# Mutating an antibody Fv against a Corynebacterium helix-turn-helix protein

The target is a helix-turn-helix domain-containing protein from Corynebacterium.

Target sequence: MTAKKSLTTTIPIAAELLGISVSSAYAAVRDGKFPTKVIQIGGRYVIPTKPLLDLIGLDELPTDDEPKAVA

Starting Fv, numbered sequentially along each chain: VH: QVQLVQSGAEVKKPGSSVKVSCKASGYTFRRFFIHWVRQAPGQGLEWMGVIEPSKGKTDYNQRFKGRVTITADESTSTAYMELSSLRSEDTAVYYCARSVSPLSWFNYWGQGTLVTVSS VL: DIVMTQTPLSLSVTPGQPASISCRSSRSLVDSKGNTNLHWYLQKPGQSPQLLIYKVSNQQIGVPDRFSGSGSGTDFTLKISRVEAEDVGVYYCSQTVETPLTFGQGTKLEIK

Here is the predicted structure of the unmutated complex.
């Protein structure tokens, strides 16, 4: 139920952050041209979060929720 | 697919204002930054400023401070750039562009909006 | 402001030959995390700019392998190993270390 900071993310989320279409991201994975490590588990791909964040220069995945202020 | 679609070309008189729109689609508008960049005819690219749509927070190139206002409307997924006190040297193509943070590359650009300022 | 200086400003190349464009910044483009925030765009005739290379050497997905970037600190290079007709346009380097974000003057590439 309670979501934790994920060690992996999905192709659609990675595509959004990289500024490419989801179809281009899947094509890049299949062609071995995706810019970070990709792990295939059965019929789906997962993207390790840290290498992706390091590449794009973010500390964490963007969320819709605003962080609460710490007094 | 991510798209940034800008309003049409405008012809303005000196001293007036122009407001260019940039409608975003294909992504979560509030989570990304929108920049405005202009290009005078035959010239290079000049950054004007940036907005964080979720907060309305802006940062402007000091060259334009006082004349440029950048806003965003989350309900319509649209960013706006308004330039006041127009002069002939403001004749340019105005682009909006998207980035993941205020200090990162632009991964999508609008088609550009020509603003012509003439008497 | 960080000044970005490109050389040459104009380049005429025979198809199939290599091309090289230099970009120099007035200050280091390395941020506090050790990232080098130098990017390259191509503006084809009548089009909006498009991203080619980000963070010095990372090729944007969909960009042909003949485009490569290199450099460090304040001195950067974009190389095209074999120029094709579709490569015509104006190339811009850009920094995103600090605001105002700034661009080089542009390098116009033409086919000889």
């Amino acid at each position: 139920m309670t979501a934790k900071k994920s060690l992996t993310t999905t192709i659609p989320i990675a595509a959004e952050l990289l500024g490419i279409s989801v179809s281009s991201a899947y094509a890049a994975v299949r062609d071995g041209k995706f810019p970070t490590k990709v792990i295939q588990i059965g019929g789906r791909y997962v993207i390790p979060t840290k290498p992706l964040l390091d590449l794009i220069g973010l500390d964490e995945l963007p969320t819709d929720d605003e962080p609460k202020a710490v007094a | 697919q991510v798209q940034l679609v800008q309003s049409g070309a405008e012809v303005k008189k000196p001293g007036s204002s122009v407001k260019v729109s940039c409608k975003a689609s294909g992504y979560t508008f509030r989570r990304f930054f929108i920049h405005w960049v202009r290009q005078a005819p035959g010239q290079g690219l000049e950054w004007m400023g940036v907005i964080e749509p979720s907060k309305g927070k802006t940062d402007y190139n000091q060259r334009f401070k006082g004349r440029v206002t950048i806003t965003a409307d989350e309900s319509t997924s649209t960013a706006y750039m308004e330039l006041s006190s127009l002069r002939s040297e403001d004749t340019a193509v105005y682009y909006c562009a998207r980035s993941v943070s205020p200090l990162s590359w632009f991964n999508y650009w609008g088609q550009g909006t020509l603003v012509t300022v003439s008497s | 402001d960080i000044v970005m200086t490109q050389t040459p400003l104009s380049l005429s190349v025979t198809p199939g030959q290599p091309a090289s464009i230099s970009c120099r910044s007035s200050r280091s483009l390395v941020d506090s995390k050790g990232n080098t925030n130098l990017h390259w765009y191509l503006q084809k005739p009548g089009q909006s700019p498009q991203l080619l290379i980000y963070k010095v050497s990372n090729q944007q997905i969909g960009v042909p392998d003949r485009f490569s970037g290199s450099g460090s600190g304040t001195d950067f290079t974009l190389k095209i190993s074999r120029v094709e007709a579709e490569d015509v346009g104006v190339y811009y380097c850009s920094q995103t270390v600090e605001t105002p974000l700034t661009f080089g003057q542009g390098t116009k590439l033409e086919i000889k």

All structures and binding effects described here are predicted by computation rather than measured in a laboratory.

## VH F32Y and N107Y, VL Y54S and N58H

VH F32 rests against target E16 and L17, VH N107 against target G19, and VL Y54 and N58 against target L55. How is binding affected by these mutations?

Result: Very negatively, the prediction says, so the starting Fv remains the working design. The variant cannot be placed reliably on the target. Removing the VL Y54 ring may uncover target L55, but any of the mutations could contribute.

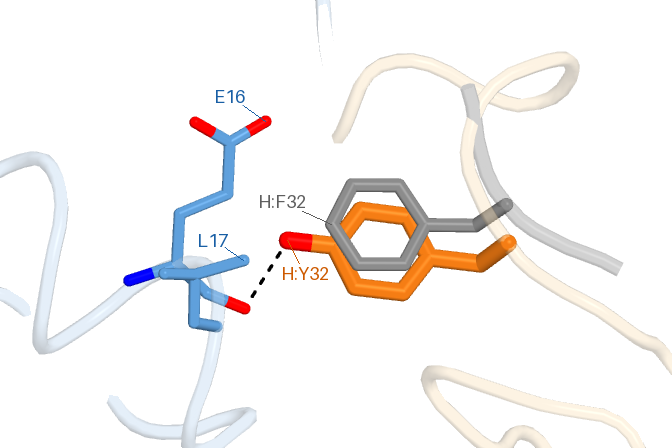
VH F32Y beside target E16 and L17, with the old side chain gray, the new one orange and target residues blue. Throughout, dashed lines are the polar contacts of just the one model drawn; the text follows the consensus of the predictions, so the two can differ.

## VH S54L and K55V, VL K33M and K55R

VH S54 and K55 make no lasting target contact. VL K33 forms a salt bridge with target D59, and VL K55 hydrogen-bonds to the backbone of target D54 and L55. Gain, loss or no change?

Result: A large predicted loss, and the working design stands. No dependable bound structure emerges. Uncharged methionine cannot keep the salt bridge, which may be part of the cause.

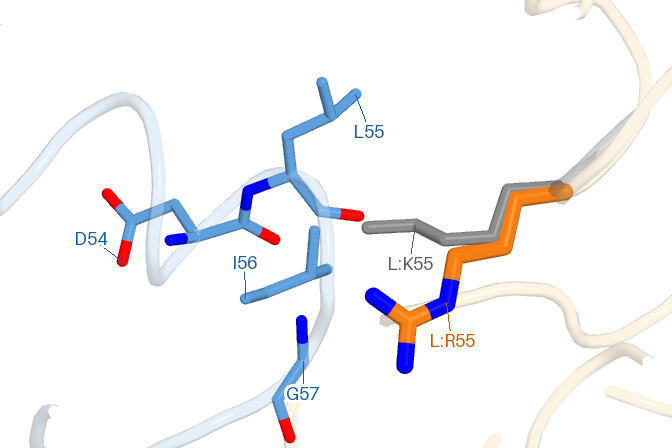
VL K55R, overlaid on the earlier design's pose, with target D54, L55, I56 and G57.

## VH R31Y

In CDR-H1, R31 lies against target P62 and forms a salt bridge with target D64. Does the R31Y variant gain or lose affinity compared with the working design?

Result: It gains predicted affinity and becomes the working design. The tyrosine contacts target P62, T63 and E66 and hydrogen-bonds to E66, while VL Q60 adds a bond to the target G19 backbone. A broad ring seems to suit this loop better than a charge pair does.

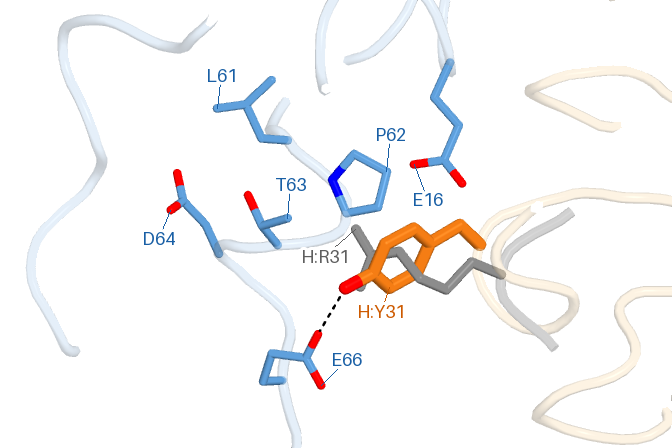
VH R31Y with target E16, L61, P62, T63, D64 and E66.

## VL K55N

In CDR-L2, K55 hydrogen-bonds to the backbone of target D54 and L55 and leans on L55. Does the K55N variant hold the target more tightly?

Result: Seemingly not; its modelled grip loosens, so lysine stays. Asparagine loses those bonds and only grazes target L55, probably because it is too short to reach the backbone oxygens.

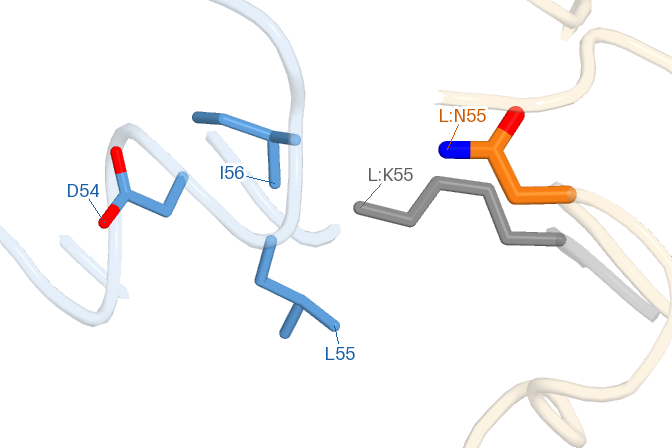
VL K55N with target D54, L55 and I56.

## VH Y27R and N107H, VL Q60Y

VH Y27 touches target E16, VH N107 touches target G19, and VL Q60 hydrogen-bonds to the backbone of target L18 and G19. How would binding shift with these mutations?

Result: It is predicted to weaken greatly, and none is kept. The bound arrangement is too uncertain to show contacts. Bulky rings may crowd the turn around target G19.

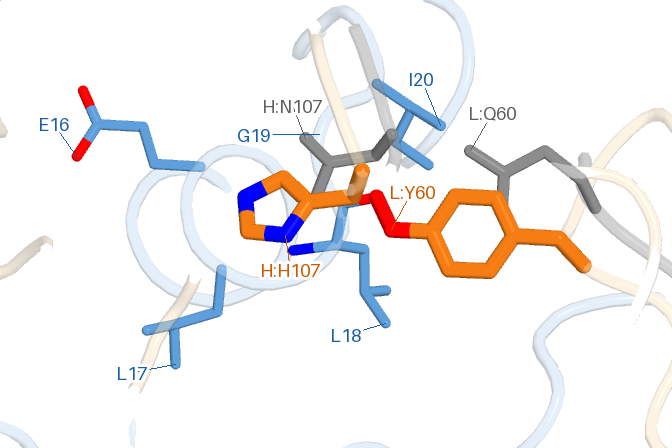
VL Q60Y and VH N107H with target residues E16 through I20.

## VH E52D, VL N37L and N58I

VH E52 in CDR-H2 and VL N37 in CDR-L1 have no stable target contact, while VL N58 in CDR-L2 just brushes target L55. How is binding affected by these mutations?

Result: Positively, in the prediction, and all three join the working design. The new side chains touch the target as little as the old ones. VH V100 gains contact with target I56, but VH R30 leaves target P67 and VH Y31 loses its bond to target E66. These contacts do not clearly explain the gain.

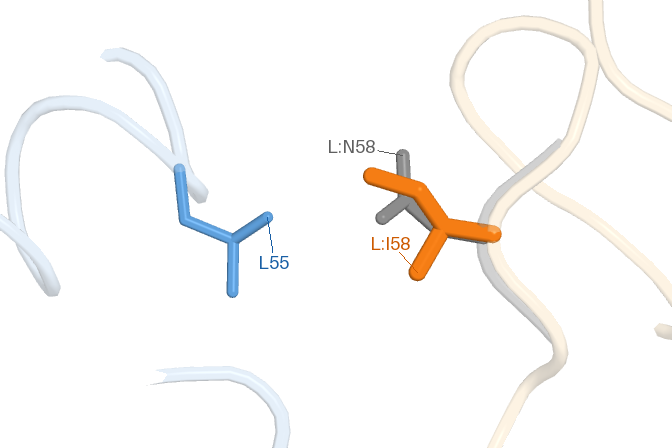
VL N58I beside target L55.

## VH Y27M, F33H and Y108F, VL I61V

VH Y27 rests on target E16, and VH F33 grazes target K68. VH Y108 hydrogen-bonds to the backbone of target G19 and I20, while VL I61 sits against target I20, A28 and P35. Gain, loss or no change?

Result: A predicted gain, and all four are carried forward. VH M27 only skims target E16, and VH H33 and F108 make no lasting contact. VL V61 trades target P35 for S24. New hydrogen bonds link VH R30 to the target T63 backbone, VH Y31 to target D64, and VH N107 to the target L17 backbone. The interface may settle into a better fit, though no single mutation can be credited.

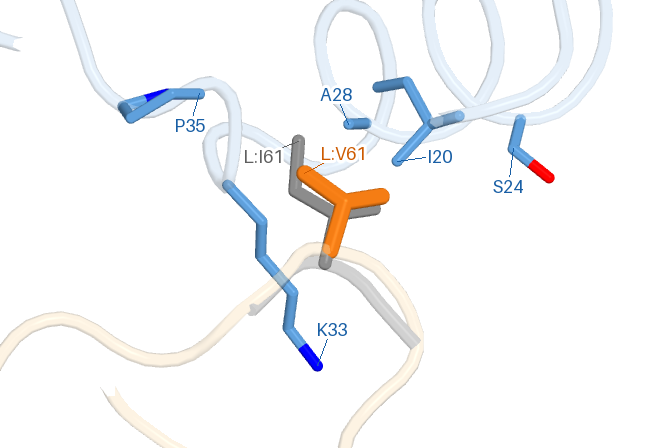
VL I61V with target I20, S24, A28, K33 and P35.

## VH N107V

In CDR-H3, N107 now hydrogen-bonds to the target L17 backbone and lies against target L18 and G19. Does the N107V variant gain or lose affinity?

Result: It loses predicted affinity, so asparagine stays. Valine touches only target G19, and its side chain cannot hydrogen-bond, a likely reason for the loss. VH F108 reaches target G19, but VH R30 loses its bond to target T63 and VL V61 leaves target S24.

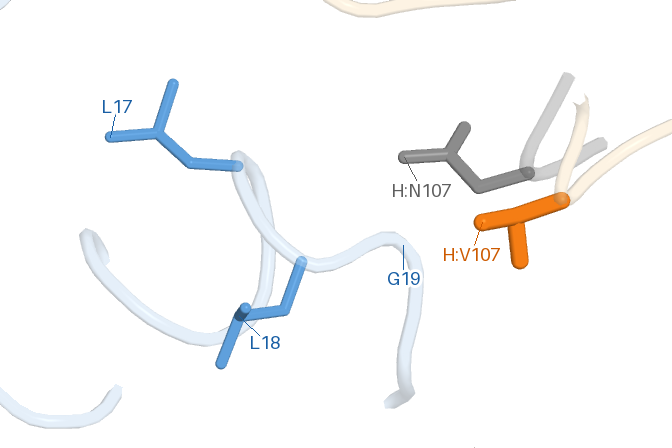
VH N107V with target L17, L18 and G19.

## VH Y31T, R98Y and N107L, VL I58F

VH Y31 covers target P62 through D64. VH R98 and N107 bond to the target backbone at E16 and L17 respectively, and VL I58 now rests on target L55. Does this variant hold on more tightly?

Result: Seemingly not; its computed grip loosens sharply, and it is dropped. With no trustworthy model of the complex, the lost ring and the removal of backbone-binding side chains are only plausible causes.

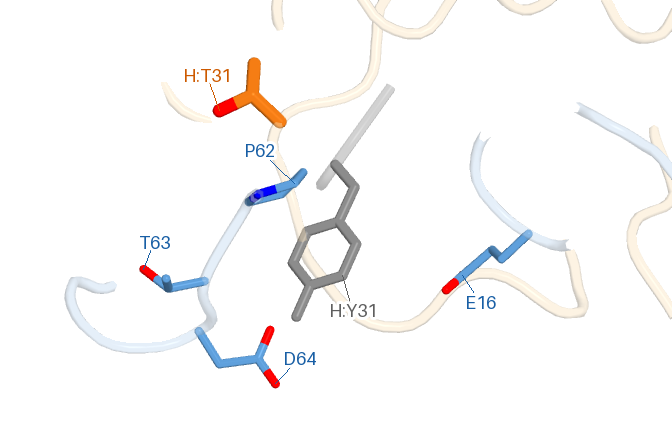
VH Y31T, overlaid on the earlier design's pose, with target E16, P62, T63 and D64.

## VH Y31F and P53L, VL K33R and Y54F

VH Y31 hydrogen-bonds to target D64, and VH P53 brushes target K68. VL K33 pairs with target D59, while framework residue VL Y54 lies on target L55. How would binding shift with these mutations?

Result: It is expected to weaken greatly, leaving the working design unchanged. VL R33 and F54 keep the same partners, and VH L53 has none. VH F31 touches target E16, P62 and T63 but loses D64. Its missing hydroxyl may matter, although the contacts hardly explain so large a drop.

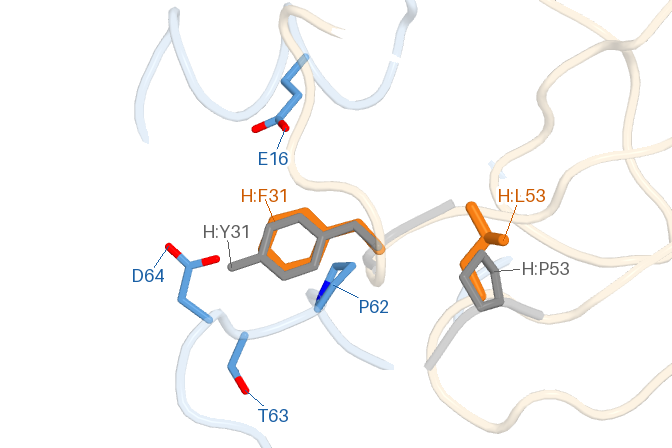
VH Y31F and P53L with target E16, P62, T63 and D64.

## VH V100Y and N107S, VL Y54G and I58V

In CDR-H3, V100 nestles among target L17, I56 and L58, and N107 bonds to the target L17 backbone. VL Y54 and I58 contact target L55. Gain, loss or no change?

Result: A large computed loss, and nothing is retained. The variant's position on the target is uncertain. Tyrosine may overfill the valine's site, while the smaller VL residues would cover less of target L55.

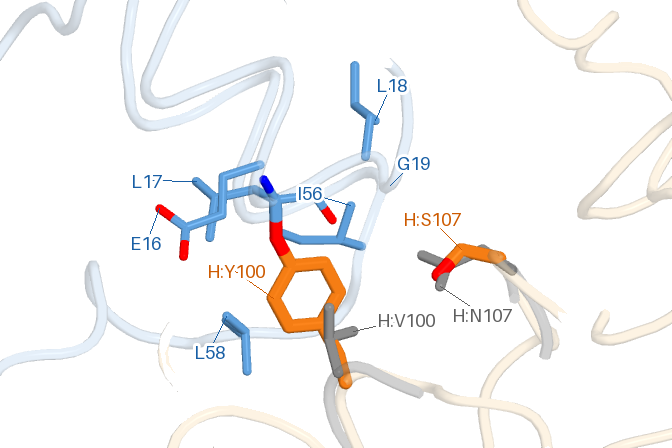
VH V100Y and N107S with target E16 through G19, I56 and L58.

## VH P53A

In CDR-H2, P53 makes only glancing contact with target K68. Does the P53A variant gain or lose affinity?

Result: Neither; predicted affinity is about the same, and the working design keeps proline. Alanine makes no consistent contact, suggesting that the proline's light touch contributes little.

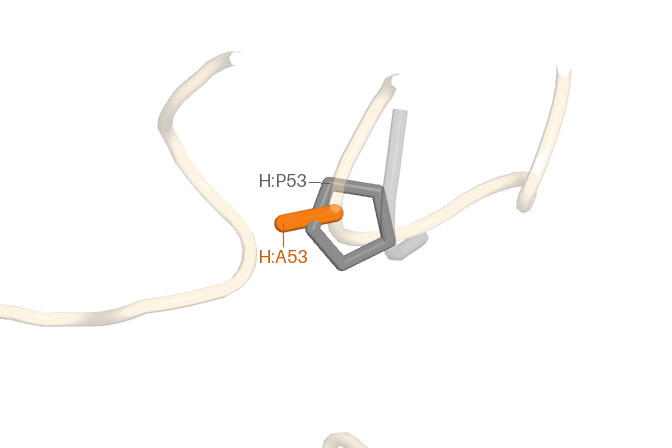
VH P53A, with no target residue near enough to draw.

## VH P53L and S101G, VL I58F

VH P53 grazes target K68, VH S101 grazes target L58, and VL I58 sits against target L55. Does this variant hold the target more tightly?

Result: Seemingly not; its predicted grip loosens, and it is set aside. Contacts at the mutated positions change little. VH Y31 and F108 gain packing, and VH S104 bonds to the target I56 backbone, but VH N107 loses its hold on target L17 through G19. That indirect loss may outweigh the additions.

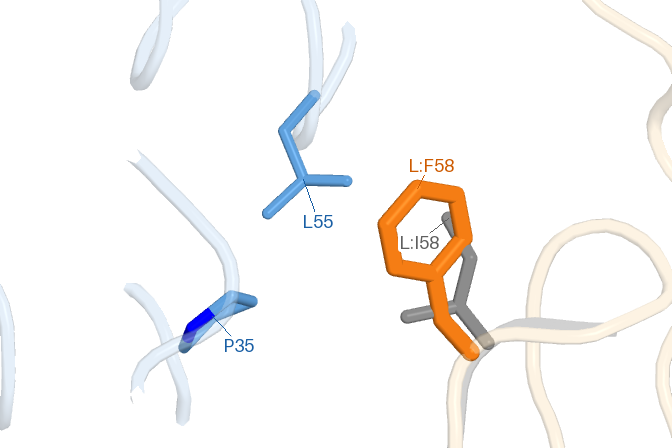
VL I58F with target P35 and L55.

## VH S54Q and R98E, VL I58L

VH S54 skims target K68, VH R98 hydrogen-bonds to the target E16 backbone, and VL I58 contacts target L55. How would binding shift with these mutations?

Result: It is predicted to weaken sharply, so the working design stands. VH Q54 bonds to the target D65 backbone, but VH E98 loses contact and VL L58 only brushes target L55. Target L17 also loses its packing with VH V100 and its bond from VH N107. Glutamate cannot donate arginine's hydrogen bond and may repel target E16, though its effect is not isolated.

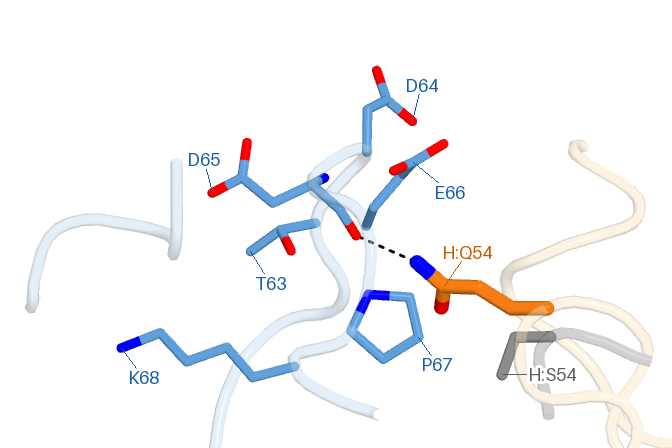
VH S54Q with target residues T63 through K68.

## VH K55Y, G56A and N107E

In CDR-H2, K55 and G56 lightly touch target K68. VH N107 bonds to the target L17 backbone and contacts target L18 and G19. How is binding affected by these mutations?

Result: Negatively, by prediction, and none is adopted. VH Y55 lies against target K68 and hydrogen-bonds to it, VH A56 has no steady partner, and VH E107 keeps only target G19. VH R30 loses its bond to target T63, and VH V100 leaves target L17. As with VH N107V, losing the asparagine's backbone bond is a plausible cause.

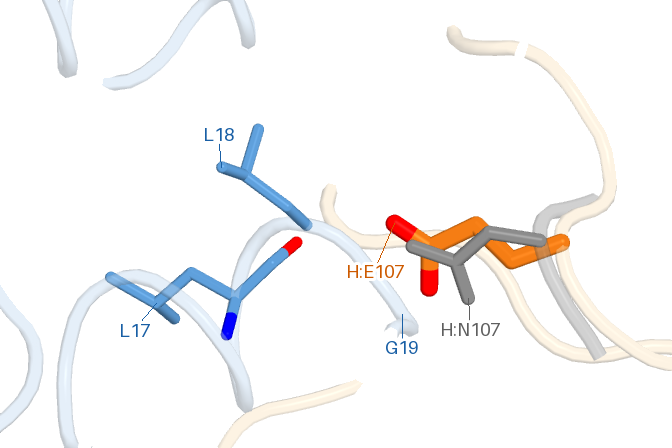
VH N107E with target L17, L18 and G19.

## The final design and what the target wants

The best design overall: VH: QVQLVQSGAEVKKPGSSVKVSCKASGMTFRYFHIHWVRQAPGQGLEWMGVIDPSKGKTDYNQRFKGRVTITADESTSTAYMELSSLRSEDTAVYYCARSVSPLSWFNFWGQGTLVTVSS VL: DIVMTQTPLSLSVTPGQPASISCRSSRSLVDSKGNTLLHWYLQKPGQSPQLLIYKVSIQQVGVPDRFSGSGSGTDFTLKISRVEAEDVGVYYCSQTVETPLTFGQGTKLEIK

It carries VH Y27M, R31Y, F33H, E52D and Y108F with VL N37L, N58I and I61V. It is predicted to bind far better than the starting Fv, with moderate confidence in the modelled interface.

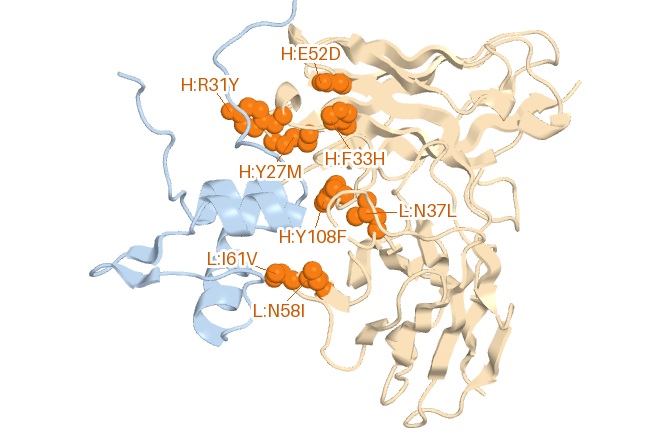
The final complex, with the target pale blue, the binder pale orange and side chains that differ from the start as orange spheres.

The predictions favor nonpolar packing surrounded by hydrogen bonds to the target backbone. Compact VH V100 and aromatic VH F32 and W105 together cover target L17, I56 and L58. VL Y54 and I58 cover target L55, and small VL V61 meets target I20, S24 and A28. Hydrogen-bond donors at VH R98, VH N107 and VL Q60 engage the target backbone from E16 to L18. Salt bridges join VL K33 to target D59 and VL D65 to target K33.

Single mutations give the firmest guidance: tyrosine over arginine at VH 31, asparagine over valine at VH 107, and a long lysine over asparagine at VL 55. Combined mutations argue more tentatively against an acid at VH 98, bulk at VH 100 and a small residue at VL 54. New CDR-H2 contacts with the target's tail do not rescue variants that lose their bond to target L17, so the predictions favor preserving that bond first.